Mutating an antibody Fv against a HicB-like antitoxin domain

The target is a bacterial HicB-like antitoxin domain-containing protein. The surface the antibody covers includes a largely nonpolar patch, where a loop and strand lie beside a helix, and an acidic helical stretch. All structures and binding outcomes here are computational predictions, with no assay behind them.

Target sequence: MKFTVILAPEAEGGYSVVCPAIPGCVSQGDSLEEALDNIREAILLCLEVRGEDALPLPVETPEIIAREIQECLEDRAEDGLPLRIETREVELIALAGR

Starting Fv: VH: EVQLQESGPSLVKPSQTLSLTCSVTGDSNTYARWSWIRKFPGNKLEYMGYIKYNEDTYYHPSLKSRISITRDTSKNQYYLQLNSVTTEDTATYYCARNKLAYWGQGTSVTVSS VL: DIVLTQSPATLSVTPGDSVSLSCRASQSVFLLLHWYQQKSHESPRLLIKYGKFRFSGIPSRFSGSGSGTDFTLSINSVETEDFGMYFCQQGLRRPLTFGGGTKLEIK

The predicted pose of the binder on its target:
């Protein structure tokens, strides 16, 4: 299962990271690699919570990604930060081969 | 270094309009989103609304008919207007920036006849 | 509206004690739960964002945990400057809402 995530550098260093397809799925890390590890963990946790609440599986669409990119850029403009973000695709492989 | 300071009357009579100013120093960022929050006696917090760089506003539904949030970017000031106040509007009022990461010191407003 | 219920309303402790404050949401907020501290005569300050991440400059004795509907703020070895009000706040759905607060006071 793959998801797009959006990373943005924090003013104090490190990265914030969000998964657009899953509302409320957010994390951060002191490095890019830590932020990616933490958002994978956050995605697994949010999927578990959605399952317990009997919510449908999340659907990633280009429109959802674009909306979250725009929100992230607006947030950075509010903070006076460079309008620089990164996207990555994350995969939940660690559970598949167990 | 970004400083937020609320100012305005400390006493307002019922049915009058409450007008507060948030003055911002140490930052000229015109893209910021500015929020107003109030704390009632008994420590209940209420998010009142915000204004964005493009003048879009959001208002709490319970206040929508009597609240106005505006700005003057040339003065780096943000304004709260609350019409037709009652004693239930007695609170400490705060302005805040960056999704509530930075708050002003607050200004106490009493609505009393 | 998402209602946040904080408990206990008041917590009386001696400096050096370790404490836990609870915030329960009426519906899931996933990870969009933040904690604020407000000392007497001060403005609120952000302590924890996203349930568990300390904001810049916050001492390591503060930690957060939880997800969905149940969240905990823990203070390991309370210091005298920690007494005051603690609020949770959800950022998932409008209107944004706060909990009723927990007062941490000296015993």
């Amino acid at each position: 299962m793959k998801f797009t995530v959006i990373l943005a550098p924090e003013a104090e260093g490190g990265y914030s990271v969000v998964c657009p397809a899953i509302p409320g799925c957010v994390s951060q890390g002191d490095s890019l690699e830590e932020a990616l590890d933490n958002i994978r963990e956050a995605i697994l946790l949010c999927l578990e919570v959605r399952g317990e609440d009997a919510l449908p599986l999340p659907v990633e669409t280009p429109e959802i990604i674009a909306r979250e990119i725009q929100e992230c850029l607006e947030d950075r403009a509010e903070d006076g930060l460079p309008l620089r973000i990164e996207t990555r695709e994350v995969e939940l492989i660690a559970l598949a081969g167990r | 270094e970004v400083q937020l300071q609320e100012s305005g009357p400390s006493l307002v009579k019922p049915s009058q309009t409450l007008s507060l100013t948030c003055s911002v120093t140490g930052d000229s960022n015109t893209y910021a989103r500015w929020s107003w929050i109030r704390k009632f006696p008994g420590n209940k917090l209420e998010y009142m609304g915000y204004i964005k760089y493009n003048e879009d506003t959001y208002y709490h539904p319970s206040l929508k008919s009597r609240i106005s949030i505006t700005r003057d970017t040339s003065k780096n000031q943000y304004y709260l207007q609350l019409n037709s106040v009652t004693t239930e509007d007695t609170a400490t009022y705060y302005c805040a920036r960056n999704k509530l990461a930075y708050w002003g010191q607050g200004t106490s407003v009493t609505v009393s006849s | 509206d998402i209602v946040l219920t904080q408990s206990p309303a008041t917590l009386s402790v001696t400096p050096g004690d370790s404490v836990s404050l609870s915030c329960r949401a009426s519906q899931s907020v996933f990870l969009l739960l933040h904690w604020y501290q407000q000392k007497s005569h001060e403005s609120p300050r952000l302590l924890i964002k996203y349930g568990k991440f300390r904001f810049s400059g916050i001492p390591s004795r503060f930690s957060g945990s939880g997800s969905g509907t149940d969240f905990t703020l823990s203070i390991n070895s309370v210091e005298t400057e920690d007494f005051g009000m603690y609020f949770c706040q959800q950022g998932l759905r409008r209107p944004l809402t706060f909990g009723g607060g927990t007062k941490l006071e000296i015993k």

Residues are numbered sequentially along each chain. Initially, light-chain F30, L31 and L32 cover the patch around target G24, V26 and C46, while light-chain Y50 and F53 lie along target V26 to Q28. Heavy-chain R33, K52 and K99 form salt bridges with target E78, E74 and D75, respectively. Each trial is compared with the parent, the best design so far.

Trial 1 combines heavy-chain N29E with light-chain F30L and is predicted to diminish binding sharply. In the parent, N29 hydrogen-bonds to the backbone of target A77 and E78, and F30 rests against target G24, C46, V49 and R50. The variant has no reliable pose. Glutamate cannot donate a hydrogen bond and leucine is smaller than phenylalanine, so either could be responsible.

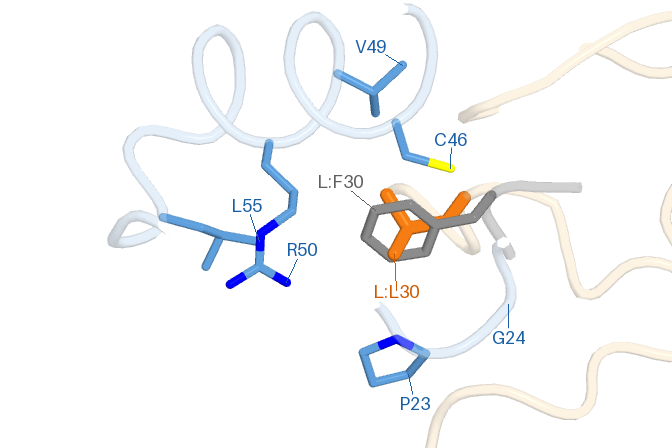
Light-chain F30L near target G24, C46, V49 and R50, with the old side chain gray, the new one orange and target residues blue. Throughout, dashed lines are the polar contacts of just the one model drawn; only those that persist from model to model count as bonds in the text.

Trial 2, heavy-chain A32K and N98R, leaves predicted binding essentially unchanged. K32 reaches target E78, which alanine only grazed, and R98 adds a salt bridge to the existing contact with target D79. However, heavy-chain N29 loses its hydrogen bond to E78, perhaps offsetting those gains. The parent stays.

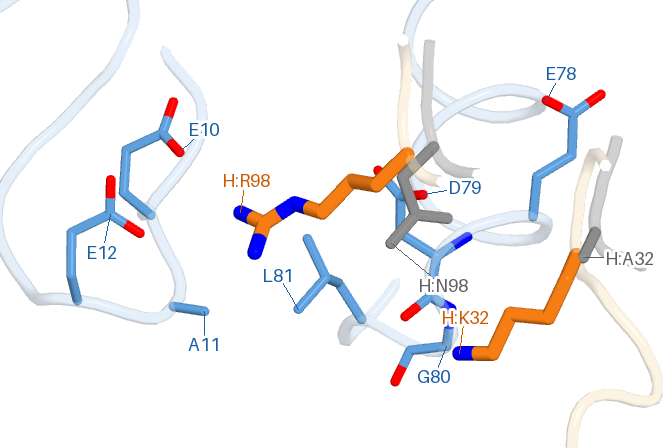
Heavy-chain A32K and N98R near target E78 and D79.

In trial 3, light-chain L32G is predicted to diminish binding. Leucine covers target G24 and V26, whereas glycine scarcely reaches G24. Neighboring light-chain L31 also loses its backbone hydrogen bond to G24 and its contact with target A42, suggesting that side chain 32 helps seat the loop.

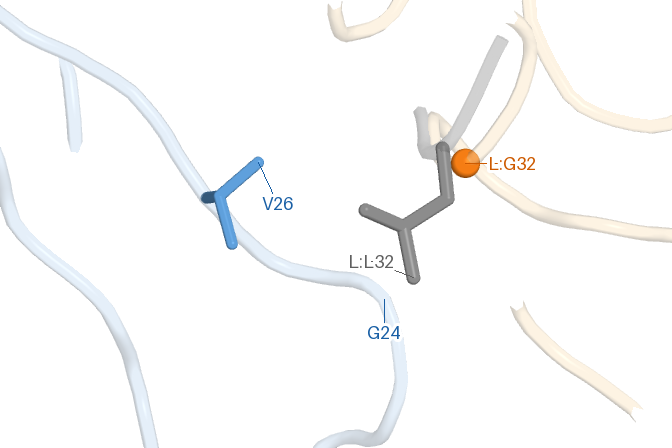
Light-chain L32G beside target G24 and V26.

Trial 4 brings heavy-chain Y53K together with light-chain F53D and R54L, and is predicted to diminish binding greatly. No dependable pose emerges. In the parent, Y53 only brushes target E74 and R54 has no lasting contact, but F53 lies against target S27 and Q28. Replacing that ring with a carboxylate near an acidic target is a plausible, unisolated cause.

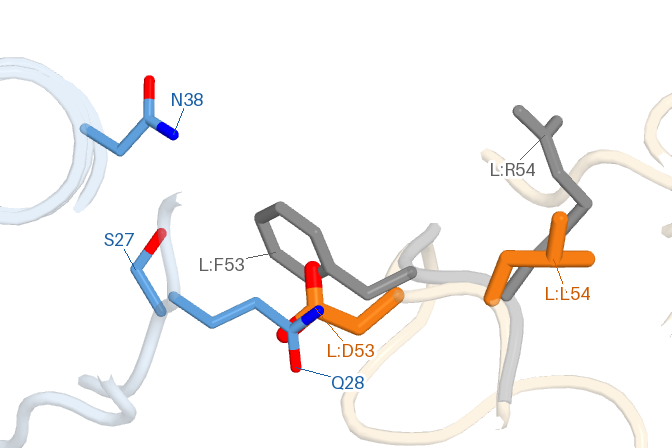
Light-chain F53D and R54L, overlaid on the parent's pose, near target S27 and Q28.

In trial 5, heavy-chain K99P with light-chain L32H and S56L is predicted to diminish binding severely. The pose is too uncertain to interpret. Proline cannot keep the salt bridge from K99 to target D75, and histidine is more polar than the leucine on target G24 and V26. S56 only skims target E12 in the parent. The effects cannot be separated.

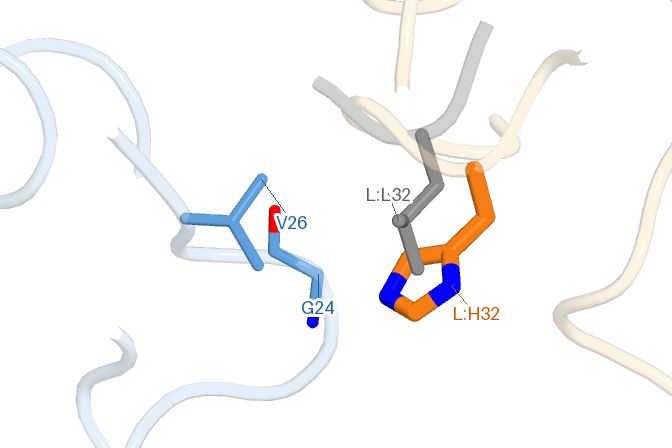
Light-chain L32H beside target G24 and V26.

Trial 6 makes light-chain Y50E, F53L and R54Y, which together are predicted to diminish binding. E50 keeps target V26 but loses S27, and L53 gives up target S27 and Q28. Position 54 stays out of contact. Light-chain K52 now touches Q28 and heavy-chain R33 gains a backbone hydrogen bond to target E78, apparently too little to replace the aromatic cover on the strand.

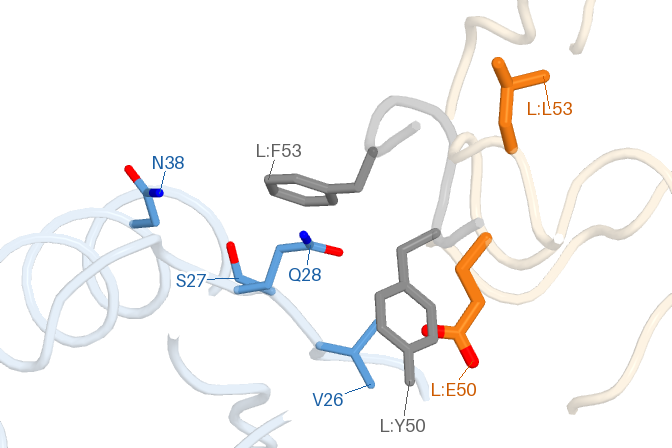
Light-chain Y50E and F53L along target V26, S27 and Q28.

Light-chain L32M, in trial 7, is predicted to boost binding. Methionine touches target G24 and V26 just as leucine does, so the contacts alone do not explain the gain. Its longer, flexible, nonpolar side chain may fit more closely. This variant becomes the parent.

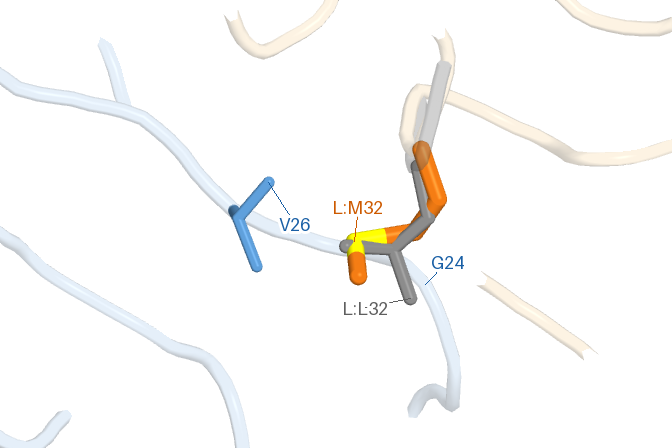
Light-chain L32M beside target G24 and V26.

Trial 8 tests heavy-chain R33K, which is predicted to diminish binding steeply. Arginine's packing and salt bridge with target E78 give way to a backbone hydrogen bond. Heavy-chain N98 and K99 also lose their packing on target D79 and D75, and light-chain F30 leaves target G24. In this parent, the shorter side chain seems to unsettle the wider interface despite keeping the charge.

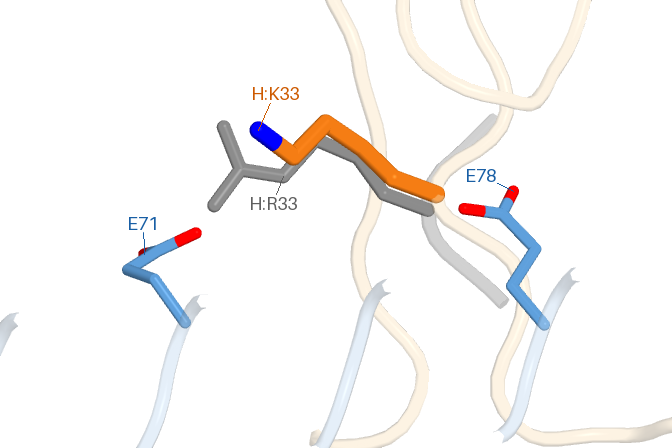
Heavy-chain R33K near target E71 and E78, with the parent overlaid on the variant's pose.

For trial 9, heavy-chain N98G with light-chain F30G and R94Q is predicted to diminish binding substantially. G98 leaves target D79, and G30 gives up target C46, V49 and R50, hardly meeting even G24. Light-chain L31 loses C46 too, while position 94 makes no lasting contact either way. New contacts with target E78 and P23 evidently cannot make up for the missing side chains.

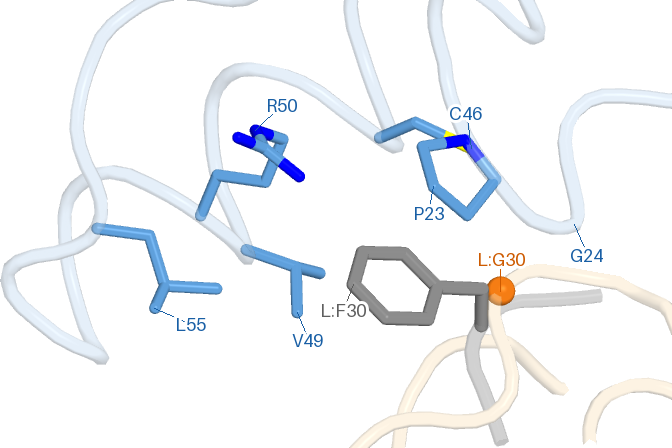
Light-chain F30G near target G24, C46, V49 and R50.

Trial 10, heavy-chain N29Y, is predicted to diminish binding. Tyrosine rests against target G80 but forfeits the hydrogen bonds to the backbone of target A77 and E78. A compact amide probably suits this helix end better than a bulky ring.

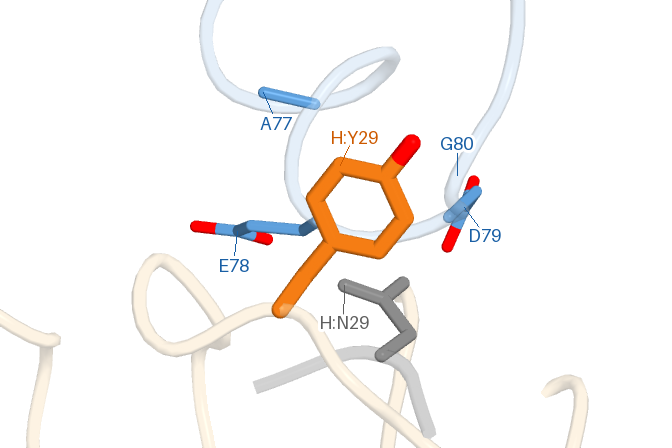
Heavy-chain N29Y near target A77, E78 and G80.

Pairing heavy-chain Y53F with light-chain L31F in trial 11 is predicted to diminish binding. Without its hydroxyl, residue 53 no longer holds contact with target E74. F31 keeps the backbone hydrogen bond to target G24 and the packing on A42 and C46, but trades V26 for L45. Light-chain S67 loses L45, while light-chain L92 gains target P23. The ring may crowd this site, though either mutation could account for the decline.

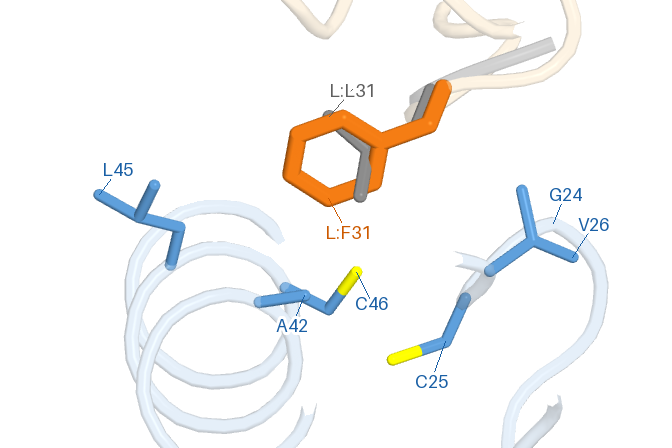
Light-chain L31F among target G24, V26, A42, L45 and C46.

Trial 12 joins heavy-chain N98D to light-chain F30G and is predicted to diminish binding drastically. The complex cannot be placed with confidence. Aspartate could repel target D79, which N98 touches, and glycine removes the ring covering target C46, V49 and R50. Both F30G variants fare poorly, but both also change heavy-chain 98.

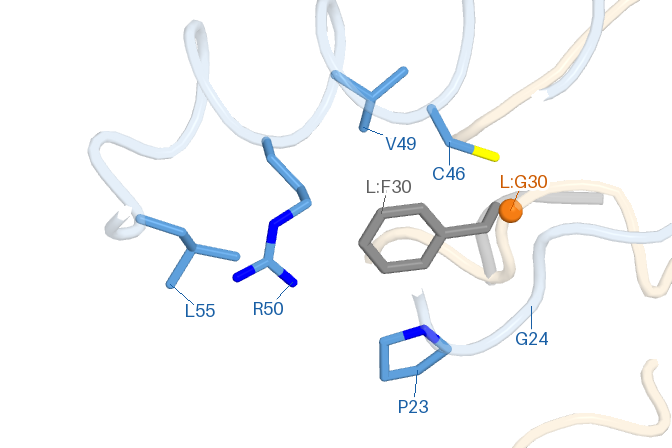
Light-chain F30G near target G24, C46, V49 and R50.

In trial 13, heavy-chain Y31R, R33K and A101K together are predicted to boost binding. R31 keeps tyrosine's contact with target A77, K33 retains packing and a salt bridge with target E78, and K101 reaches target E12 with a salt bridge where alanine had no steady contact. Elsewhere, light-chain K49 pairs with target E10, light-chain Y50 gains target S27, and heavy-chain N98 hydrogen-bonds to the backbone of target D79. Heavy-chain Y53 loses target E74, and heavy-chain K99 its salt bridge to D75.

Added positive charge plausibly suits this acidic surface. R33K was unfavorable alone, so its effect may depend on its partners, or they may outweigh it. All three carry forward.

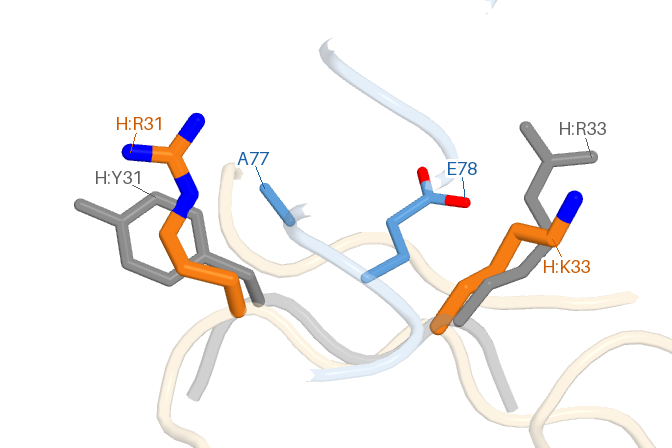
Heavy-chain Y31R and R33K beside target A77 and E78.

Trial 14, heavy-chain W34M with light-chain F30M, is predicted to boost binding. Position 34 has no steady target contact before or after, and M30 covers the same target G24, C46, V49 and R50 as phenylalanine. The contacts do not reveal which mutation helps, but position 30 evidently need not be aromatic. Both enter the parent.

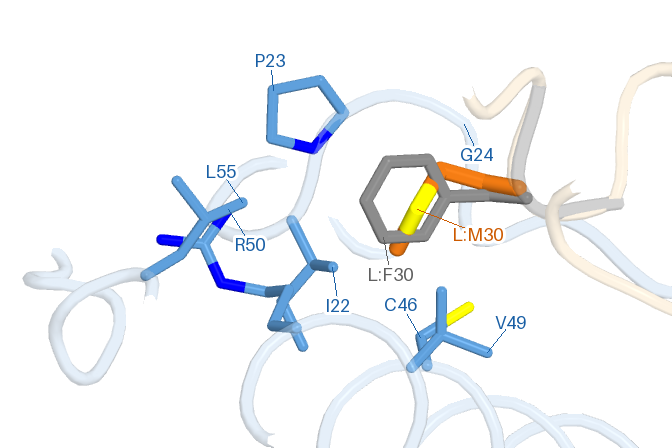
Light-chain F30M near target G24, C46, V49 and R50.

With heavy-chain R31H and K101Q plus light-chain Y50W, trial 15 leaves predicted binding about level. H31 still touches target A77, but Q101 loses the salt bridge to target E12. The larger W50 adds target S16 to V26 and S27. Light-chain L92 gains target P23, while light-chain K52 and S56 lose target E41 and E12. Extra packing may balance the lost charge pairs, and the parent is retained.

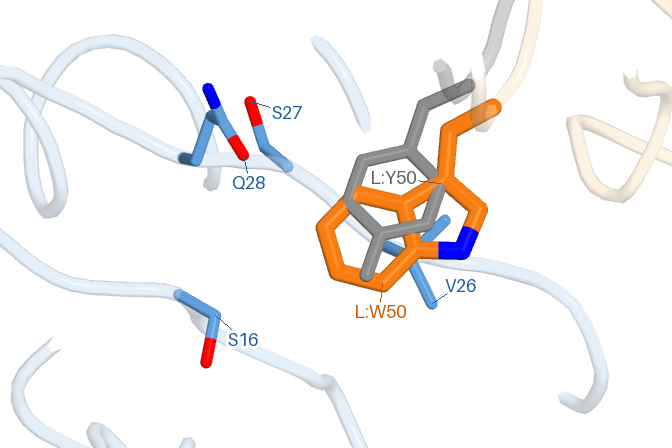
Light-chain Y50W near target S16, V26 and S27.

Trial 16 combines heavy-chain N98S and light-chain F53I and is predicted to diminish binding markedly. S98 still hydrogen-bonds to target D79 but no longer packs against it, while I53 keeps phenylalanine's contacts with target S27 and Q28. Heavy-chain K99 switches its salt bridge from D79 to D75, and heavy-chain K101 and light-chain K49 lose theirs to target E12 and E10. Those losses may explain the drop, though neither mutation is isolated.

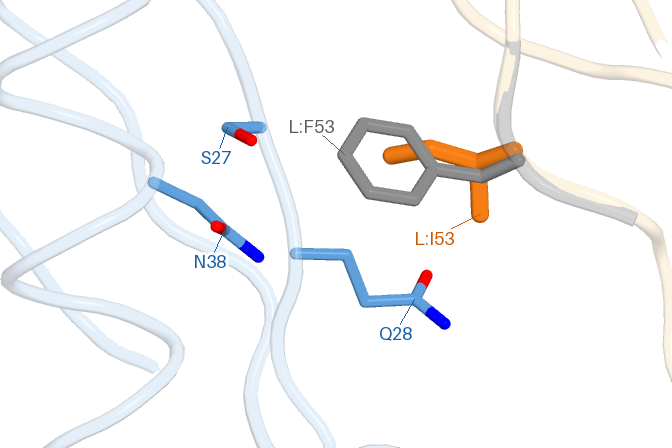
Light-chain F53I beside target S27 and Q28.

The best design comes from trial 14 and carries heavy-chain Y31R, R33K, W34M and A101K with light-chain F30M and L32M. Its modelled interface is confident, and it is predicted to bind far better than the start.

Final Fv: VH: EVQLQESGPSLVKPSQTLSLTCSVTGDSNTRAKMSWIRKFPGNKLEYMGYIKYNEDTYYHPSLKSRISITRDTSKNQYYLQLNSVTTEDTATYYCARNKLKYWGQGTSVTVSS VL: DIVLTQSPATLSVTPGDSVSLSCRASQSVMLMLHWYQQKSHESPRLLIKYGKFRFSGIPSRFSGSGSGTDFTLSINSVETEDFGMYFCQQGLRRPLTFGGGTKLEIK

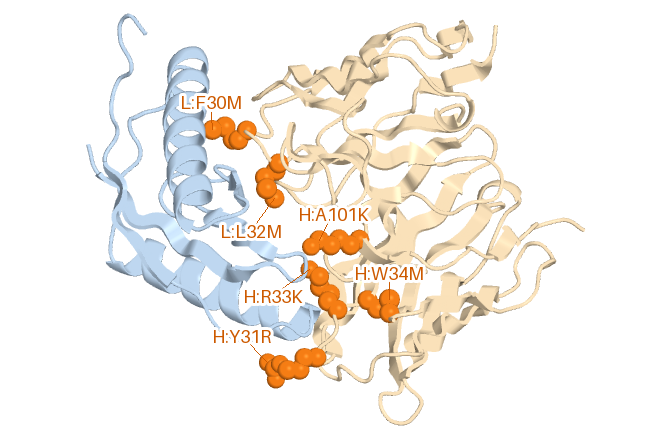
The final complex, with the target pale blue, the binder pale orange and side chains that differ from the start as orange spheres.

The predictions favor nonpolar side chains over target G24, V26, A42, C46 and V49: methionine at light-chain 30 and 32, with leucine at 31, whose backbone hydrogen-bonds to G24. Along target V26 to Q28, they favor aromatic residues: tyrosine or possibly tryptophan at light-chain 50, and phenylalanine at 53.

Around the acidic residues, they favor positive charge. Heavy-chain K52, K99 and K101 pair with target E74, D79 and E12, and light-chain K49 and K52 with target E10 and E41. Heavy-chain R31 and K33 rest on target A77 and E78, while asparagines at heavy-chain 29 and 98 bond to the backbone of target A77 to D79.

The predictions disfavor glycine at light-chain 32, tyrosine at heavy-chain 29 and heavy-chain R33K on its own. They also argue against glycine at light-chain 30, new acidic side chains at the interface and loss of the light-chain 53 ring, although those changes appear only in combination with others.